# A helical minibinder against a bacterial DUF4180 protein

The target is a bacterial DUF4180 domain-containing protein, and the binder is a 66-residue minibinder.

Target sequence: MTDQTRDIHGVRVLVFNAQGDKLVGERDANIFLSAIWEHEATLAVIPVSRLGDDFLDLRTRIAGEVIQKFVNYQVRLVILGDISAWTSTSKALRDFVYETNRGGSLWFVNDLPELDQKLSAAG

Starting design: GLKEEIKVLKEILRFMFVNRPEIIKALKKEARENGTLTDDEVVLAFVMAYDAVLKRLDKVEKELAQ

Backbone model:
């Protein structure tokens, strides 16, 4: 099973396999970014299963550092899947997800149809 | 000075970004011919080089802001 390239509303998207090495922090982002750049994608879809355990813990600043790195590589980041395990116990994360979904650098979506809809509206 | 270094670093980043497909393709060809790195290792090495330039730019920009 491999990562999948898709064109969605004129955006070249790389959808990462749900299984594989985890995105634990900024240093691990280079492996993901190398795949993205090799496929010439400008948007990366990373399933929740690929996130390190502390990625969504805002106190660690991991997500912020990774987002900034993706911005510096001119890649939009999308986290795909159910994050209720983290949002159910953190108001700060719920607020963060709400605000970031209104921007352009990081989106949280439940499934690919939702991503399709967001790209259609942005586009 | 620091302003000139920032300009040069930004130019390097732009060059690497705009030409990344051609540079990566050339590096892969050389690595295959010399038997040195796999295709994946080549792409990762290029990303690490880009990252190093980004880190240098960040450091210089912080020094200028002081």
């Amino acid at each position: 099973m491999t990562d999948q390239t898709r064109d969605i509303h004129g955006v070249r998207v790389l959808v990462f396999n749900a299984q594989g090495d985890k995105l634990v922090g900024e240093r691990d982002a280079n492996i993901f970014l190398s795949a993205i750049w090799e496929h010439e994608a400008t948007l990366a879809v990373i399933p929740v299963s690929r996130l390190g355990d502390d990625f969504l813990d805002l106190r660690t600043r991991i997500a912020g550092e990774v987002i900034q790195k993706f911005v510096n590589y001119q890649v939009r980041l999308v986290i795909l899947g159910d994050i209720s395990a983290w949002t159910s116990t953190s108001k700060a994360l719920r607020d963060f997800v709400y605000e970031t979904n209104r921007g352009g650098s990081l989106w949280f979506v439940n499934d690919l149809p939702e991503l399709d809809q967001k790209l259609s509206a942005a586009g | 000075g620091l302003k000139e270094e920032i300009k040069v670093l930004k130019e390097i980043l732009r060059f690497m970004f705009v030409n990344r497909p051609e540079i990566i393709k050339a590096l892969k060809k050389e690595a295959r011919e010399n038997g040195t790195l796999t295709d994946d290792e080549v792409v990762l090495a290029f990303v690490m080089a880009y990252d190093a330039v980004l880190k240098r730019l960040d450091k210089v920009e912080k020094e200028l802001a002081q």

Every structure and outcome here reflects a computed view of the interface, not a laboratory measurement.

The binder lays two helices across a mostly helical site. From helix 1, F17 and R20 rest against target W37, and K28 forms a salt bridge with target E38. From helix 2, F46 and Y50 also meet that tryptophan, while V43, L44, V47 and L54 cover a surface that includes target N30, S34 and Y73. Binder D51 pairs with target K69.

Replacements are always in the binder. Each variant is made from and compared with the reference, the best design so far, which at first is the starting design.

## D51S

D51S appears highly unfavorable to predicted binding. On helix 2, the aspartate lies near the like charge of target E26, but it pairs with target K69 and makes a backbone hydrogen bond to target Y73. Serine cannot form the salt bridge, which may be why the variant has no reliable placement on the target.

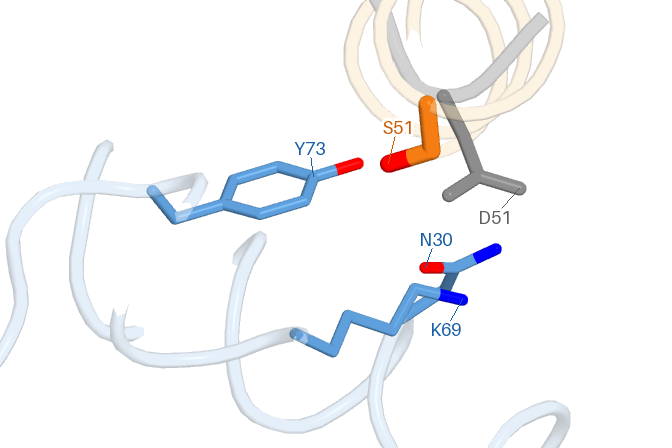
D51S laid onto the reference pose near target N30, K69 and Y73, with the old side chain gray, the new one orange and target residues blue. In every panel, a dashed line is a polar contact in that particular model; the text goes by what most predictions agree on, which may be fewer bonds.

## L44F and L54E

With L44F and L54E, predicted binding worsens. Both leucines lie on helix 2, the first against target N30 and I31, the second against target N72 and Y73. One replacement adds bulk and the other charge, but the resulting pose is uncertain and their effects cannot be separated.

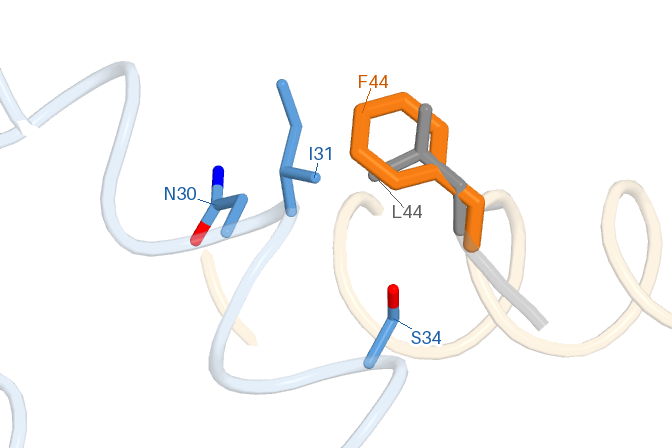
L44F beside target N30, I31 and S34.

## L44I and K55R

The modelled interface with L44I and K55R is likely worse than that of the reference. Isoleucine branches closer to the backbone than leucine, which could alter the fit against target N30 and I31. Arginine keeps the charge of a lysine that only grazes target E26. No dependable pose shows which change matters.

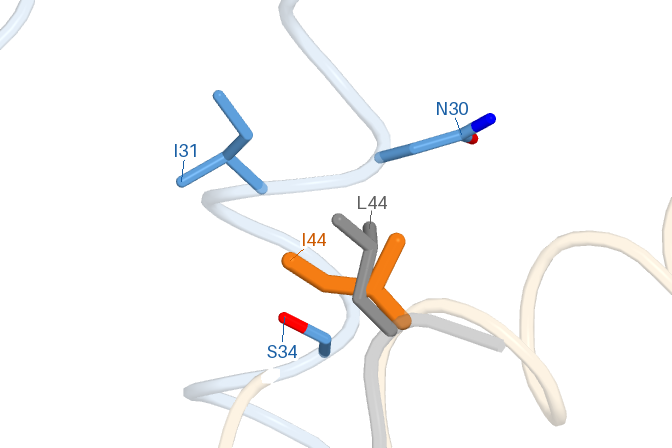
L44I beside target N30, I31 and S34.

## R20A and Y50F

The variant with R20A and Y50F is expected to bind far more loosely. Both original residues lean on target W37, and binder Y50 also touches target Y73 and hydrogen-bonds to the backbone of target N72. Alanine removes most of one side chain, and phenylalanine removes the other's hydroxyl. Either loss could explain why the binder no longer settles clearly.

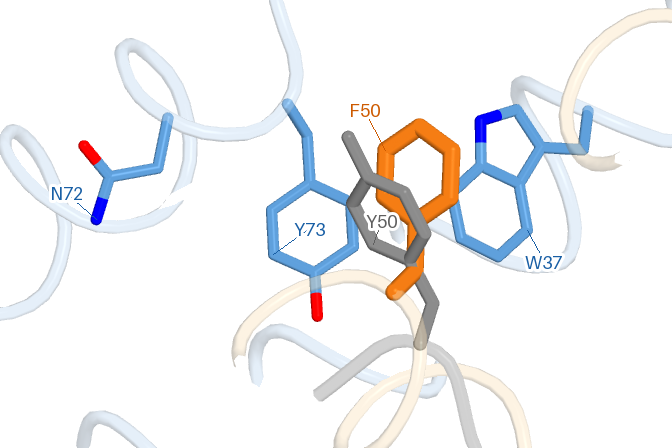
Y50F with target W37, N72 and Y73.

## F17I and V47H

The binder receives F17I and V47H, and a large predicted impairment follows. Binder F17 covers target W37 and Q74, while V47 nestles among target N30, L33, S34 and Y73. A larger, polar histidine plausibly fits that niche poorly, though the pose is unresolved and the isoleucine may contribute.

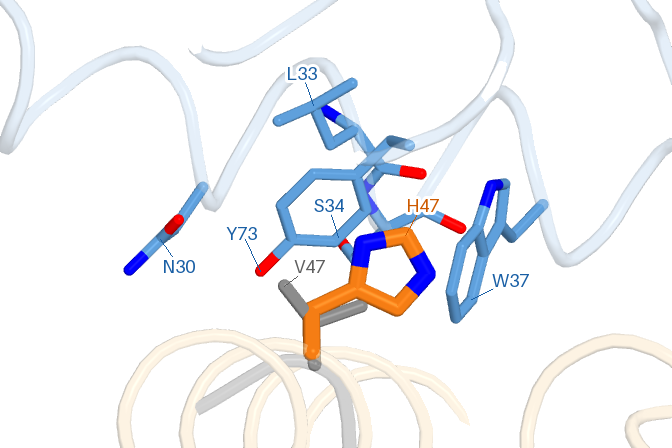
V47H laid onto the reference pose among target N30, L33, S34, W37 and Y73.

## K28H

On its own, K28H seems very unfavorable to modelled binding. The lysine reaches from helix 1 to the carboxylate of target E38. Histidine is shorter and mostly uncharged, and no convincing complex emerges, suggesting that this salt bridge is an anchor.

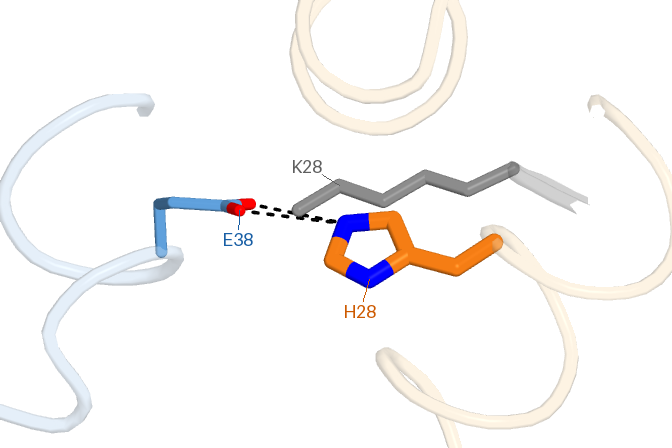
K28H opposite target E38.

## F17M and D51T

With F17M and D51T, computed binding worsens sharply. Methionine replaces the ring lying on target W37 and Q74, and threonine removes the charge facing target K69. The pose is doubtful and the changes are confounded, but the result agrees with that of D51S.

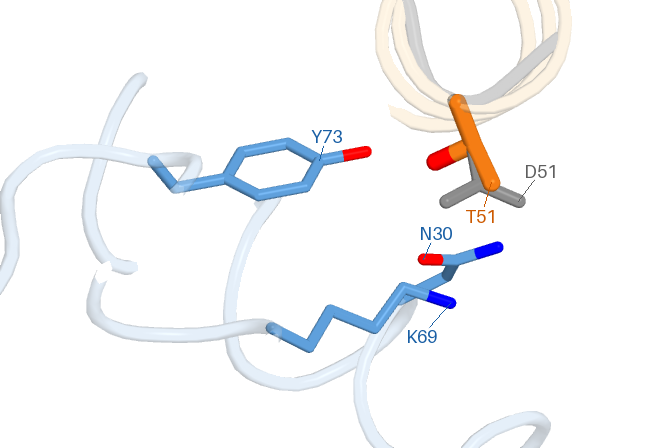
D51T laid onto the reference pose near target N30, K69 and Y73.

## F17S and V43A

The predicted interface with F17S and V43A is likely poorer than the reference's. Both replacements remove nonpolar surface, the first from target W37 and Q74, the second from target S34 and E38. Lost packing is a reasonable inference, although the variant cannot be placed with confidence.

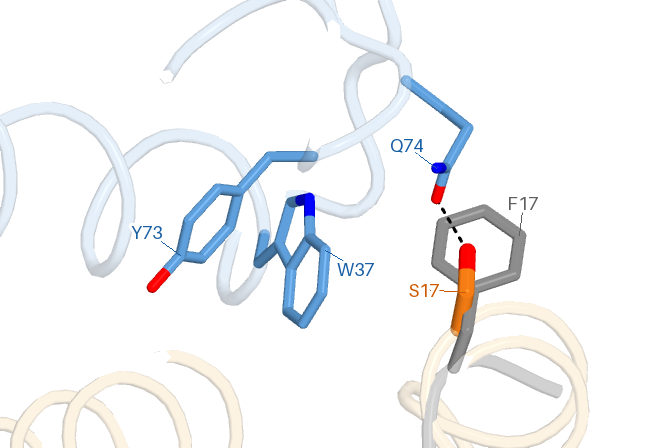
F17S near target W37, Y73 and Q74.

## K28H and V43T

The variant with K28H and V43T is predicted to be far looser than the reference. Both original residues contact target E38, and the valine also meets target S34. The binder again lacks a trustworthy pose. Since K28H alone does comparable damage, little can be learned about the threonine.

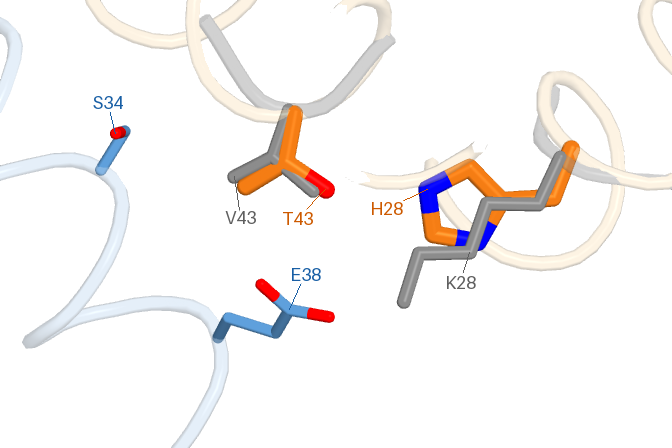
V43T and K28H laid onto the reference pose beside target S34 and E38.

## F17L and L54N

F17L and L54N together have no net effect on predicted binding. Binder L17 still lies against target W37 and Q74, while N54 keeps target N72 but lets go of target Y73. Elsewhere, binder V47 reaches target W37 and binder K55 pairs with target E26, but P21 leaves target E40. Gains and losses may cancel, and the starting design remains the reference.

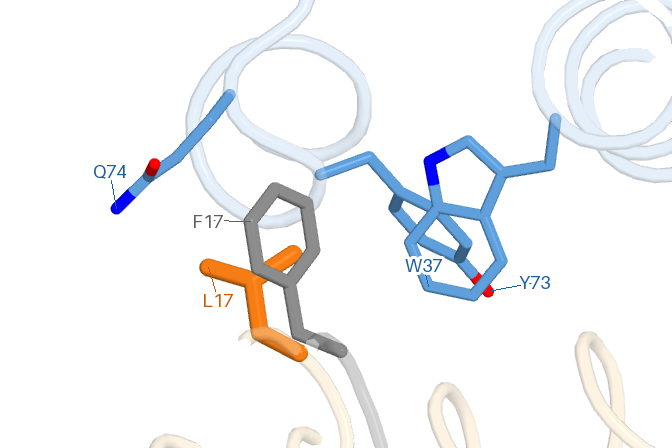
F17L near target W37, Y73 and Q74.

## D40S and M48N

The pair D40S and M48N appears favorable to predicted binding. Serine removes a negative charge from helix 2 beside target E38. Asparagine hydrogen-bonds to target N30, which methionine only brushes. Relieved repulsion, the new bond or both could account for the gain, and both replacements enter the reference.

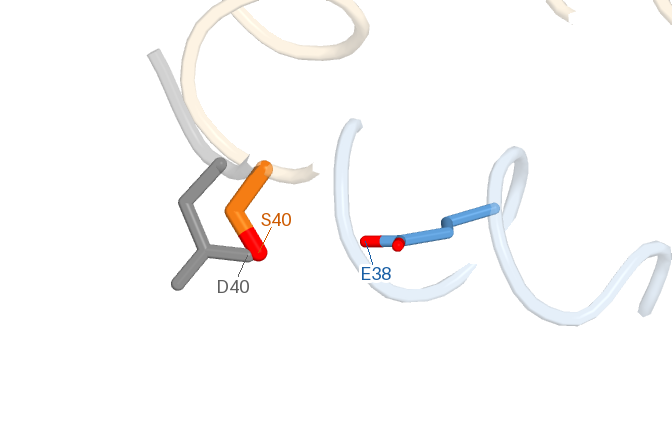
D40S beside target E38.

## L54E

With L54E alone, predicted binding improves. Leucine's packing against target N72 and Y73 gives way to a hydrogen bond with that asparagine, whose amide suits a carboxylate. Binder Y50 loses its bond to the target N72 backbone, while binder S40 gains one to target E38. L54E is carried forward. Its earlier setback alongside L44F may therefore reflect the phenylalanine, although the background differs.

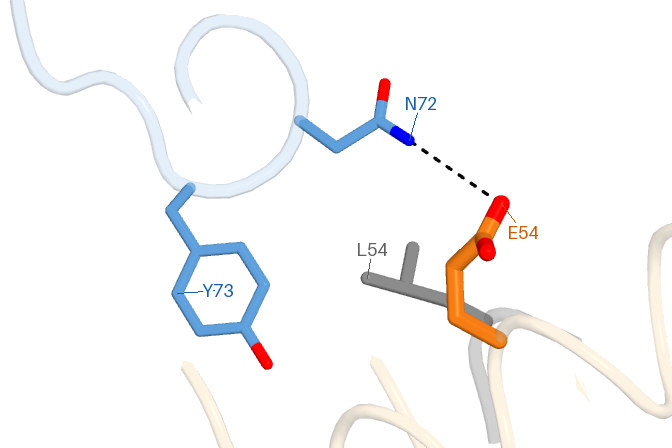
L54E beside target N72 and Y73.

## P21Y

The modelled interface with P21Y is likely better than that of the reference. The proline by now has no lasting target contact, whereas tyrosine lies against target W37 and E40. Binder I24 also comes to touch the tryptophan. Fuller coverage of that ring probably helps, as may removing a proline from helix 1. The tyrosine is kept.

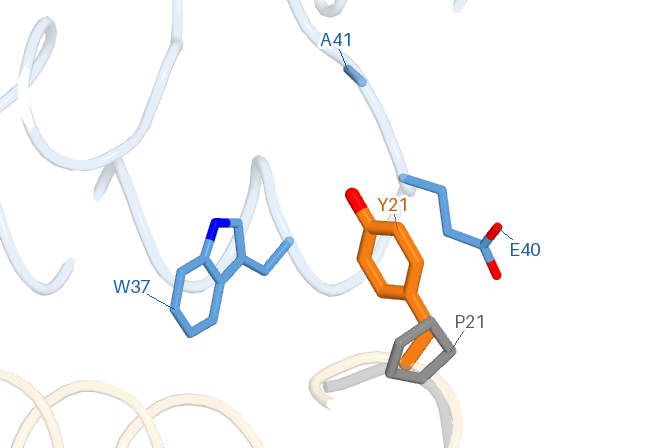
P21Y with target W37, E40 and A41.

## D39E

The D39E variant is expected to bind about on par with the reference. The longer side chain on helix 2 still places a negative charge near target E38, so any repulsion presumably persists. Binder S40 loses its hydrogen bond to that glutamate at no evident cost. The reference is unchanged.

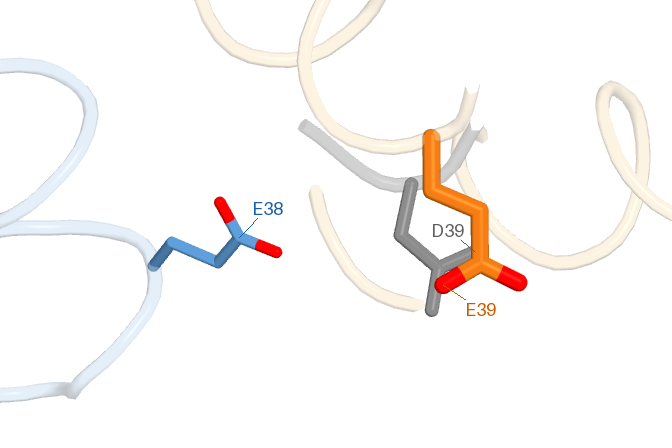
D39E near target E38.

## R20V

The binder receives R20V, and a severe predicted impairment follows. Arginine lies against target W37, and its long, positively charged side chain is well suited to an aromatic face. Valine is short and less comfortable in a helix. Either property could explain the absence of a credible pose.

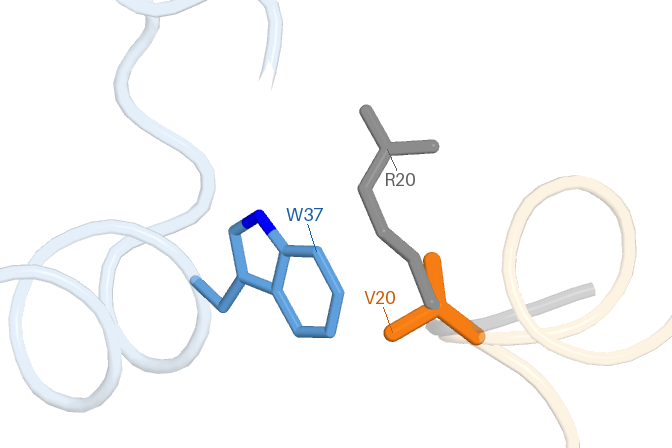
R20V laid onto the reference pose beside target W37.

## Y21P and S40T

Y21P with S40T seems strongly unfavorable to computed binding. Restoring proline gives up the contact with target W37 and leaves only a glancing one with target E40. Threonine fails to keep serine's hydrogen bond to target E38. Undoing the tyrosine's gain probably contributes, but the shares are unknown.

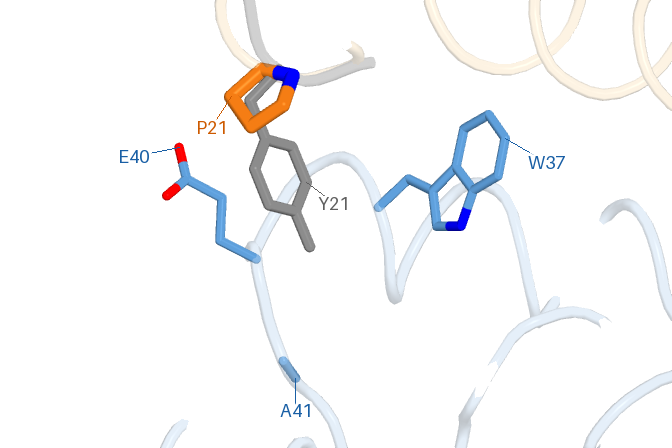
Y21P with target W37, E40 and A41.

## K28H and V47S

With K28H and V47S, predicted binding worsens greatly. Histidine again replaces the partner of target E38, and a small polar serine replaces the valine seated among target N30, L33, S34, W37 and Y73. No firm pose results, and the earlier cost of K28H prevents a separate verdict on serine.

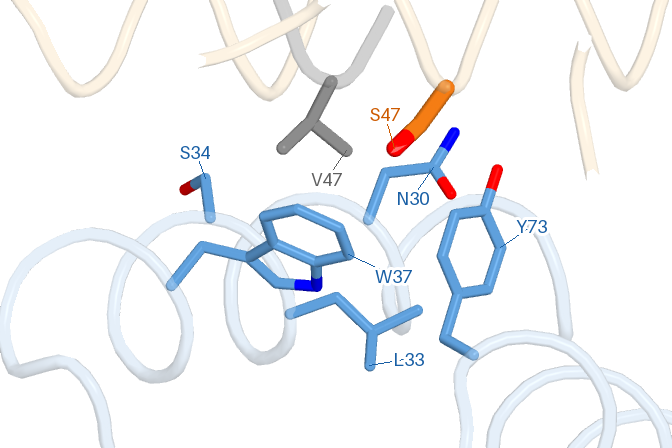
V47S among target N30, L33, S34, W37 and Y73.

## F17L and D39E

The predicted interface with F17L and D39E is likely better than the reference's. Leucine keeps contact with target W37 and Q74 but drops phenylalanine's contact with target Y73, and binder E39 stays near target E38. D39E alone is neutral in this background, which points to leucine or the combination, though the contacts do not explain the gain. Both replacements are carried forward.

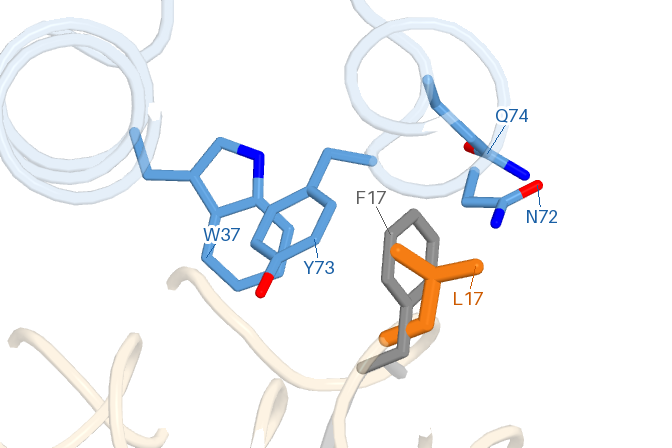
F17L with target W37, N72, Y73 and Q74.

## L17E

The L17E variant is predicted to bind far more loosely than the reference. Glutamate hydrogen-bonds to target Q74 but abandons target W37. Binder V47 also loses target L33 and W37, and binder S40 loses its bond to target E38. One polar bond apparently cannot replace nonpolar cover for the tryptophan.

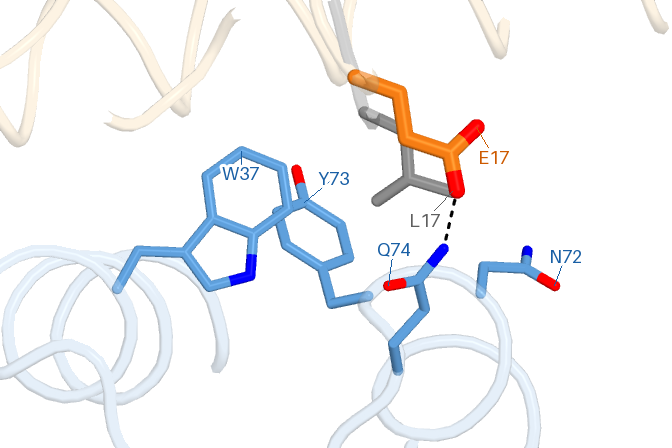
L17E with target W37, N72, Y73 and Q74.

## The resulting design

The best design carries F17L, P21Y, D39E, D40S, M48N and L54E. Its interface is modelled with confidence, and its predicted binding is far better than that of the starting design.

Final sequence: GLKEEIKVLKEILRFMLVNRYEIIKALKKEARENGTLTESEVVLAFVNAYDAVEKRLDKVEKELAQ

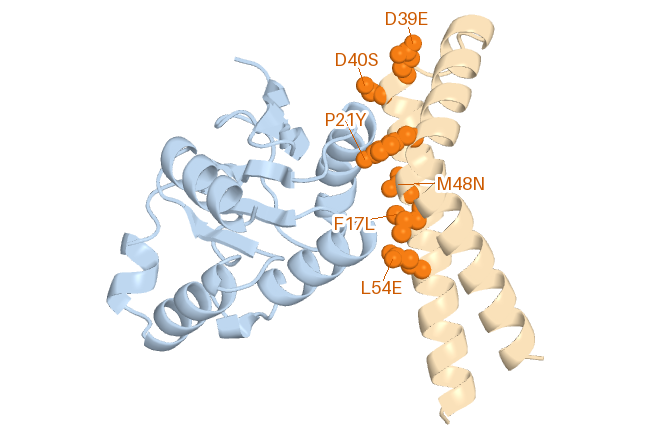
The final complex, with the target pale blue, the binder pale orange and the side chains that differ from the start as orange spheres.

## What this target wants from a binder

The predictions favor enclosing target W37, here with binder L17, R20, Y21, I24, F46, V47 and Y50. The clearest preferences are for a nonpolar residue such as leucine at 17, arginine at 20 and tyrosine at 21. Binder V43 and L44 extend the packing along helix 2. They, V47 and Y50 seem worth keeping, although their replacements are tested only in pairs.

Around this core, the predictions favor two salt bridges, from binder K28 to target E38 and from binder D51 to target K69. Serine at binder position 40 and asparagine at 48 are favored together, offering hydrogen bonds to target E38 and N30. Glutamate at 54 is also favored, though its bond to target N72 is not among the final design's contacts.

The changes to avoid, by the same predictions, are swapping either of those salt-bridge partners for a neutral residue, shortening binder R20 to valine, and placing a negative charge at position 17 beside the target's tryptophan.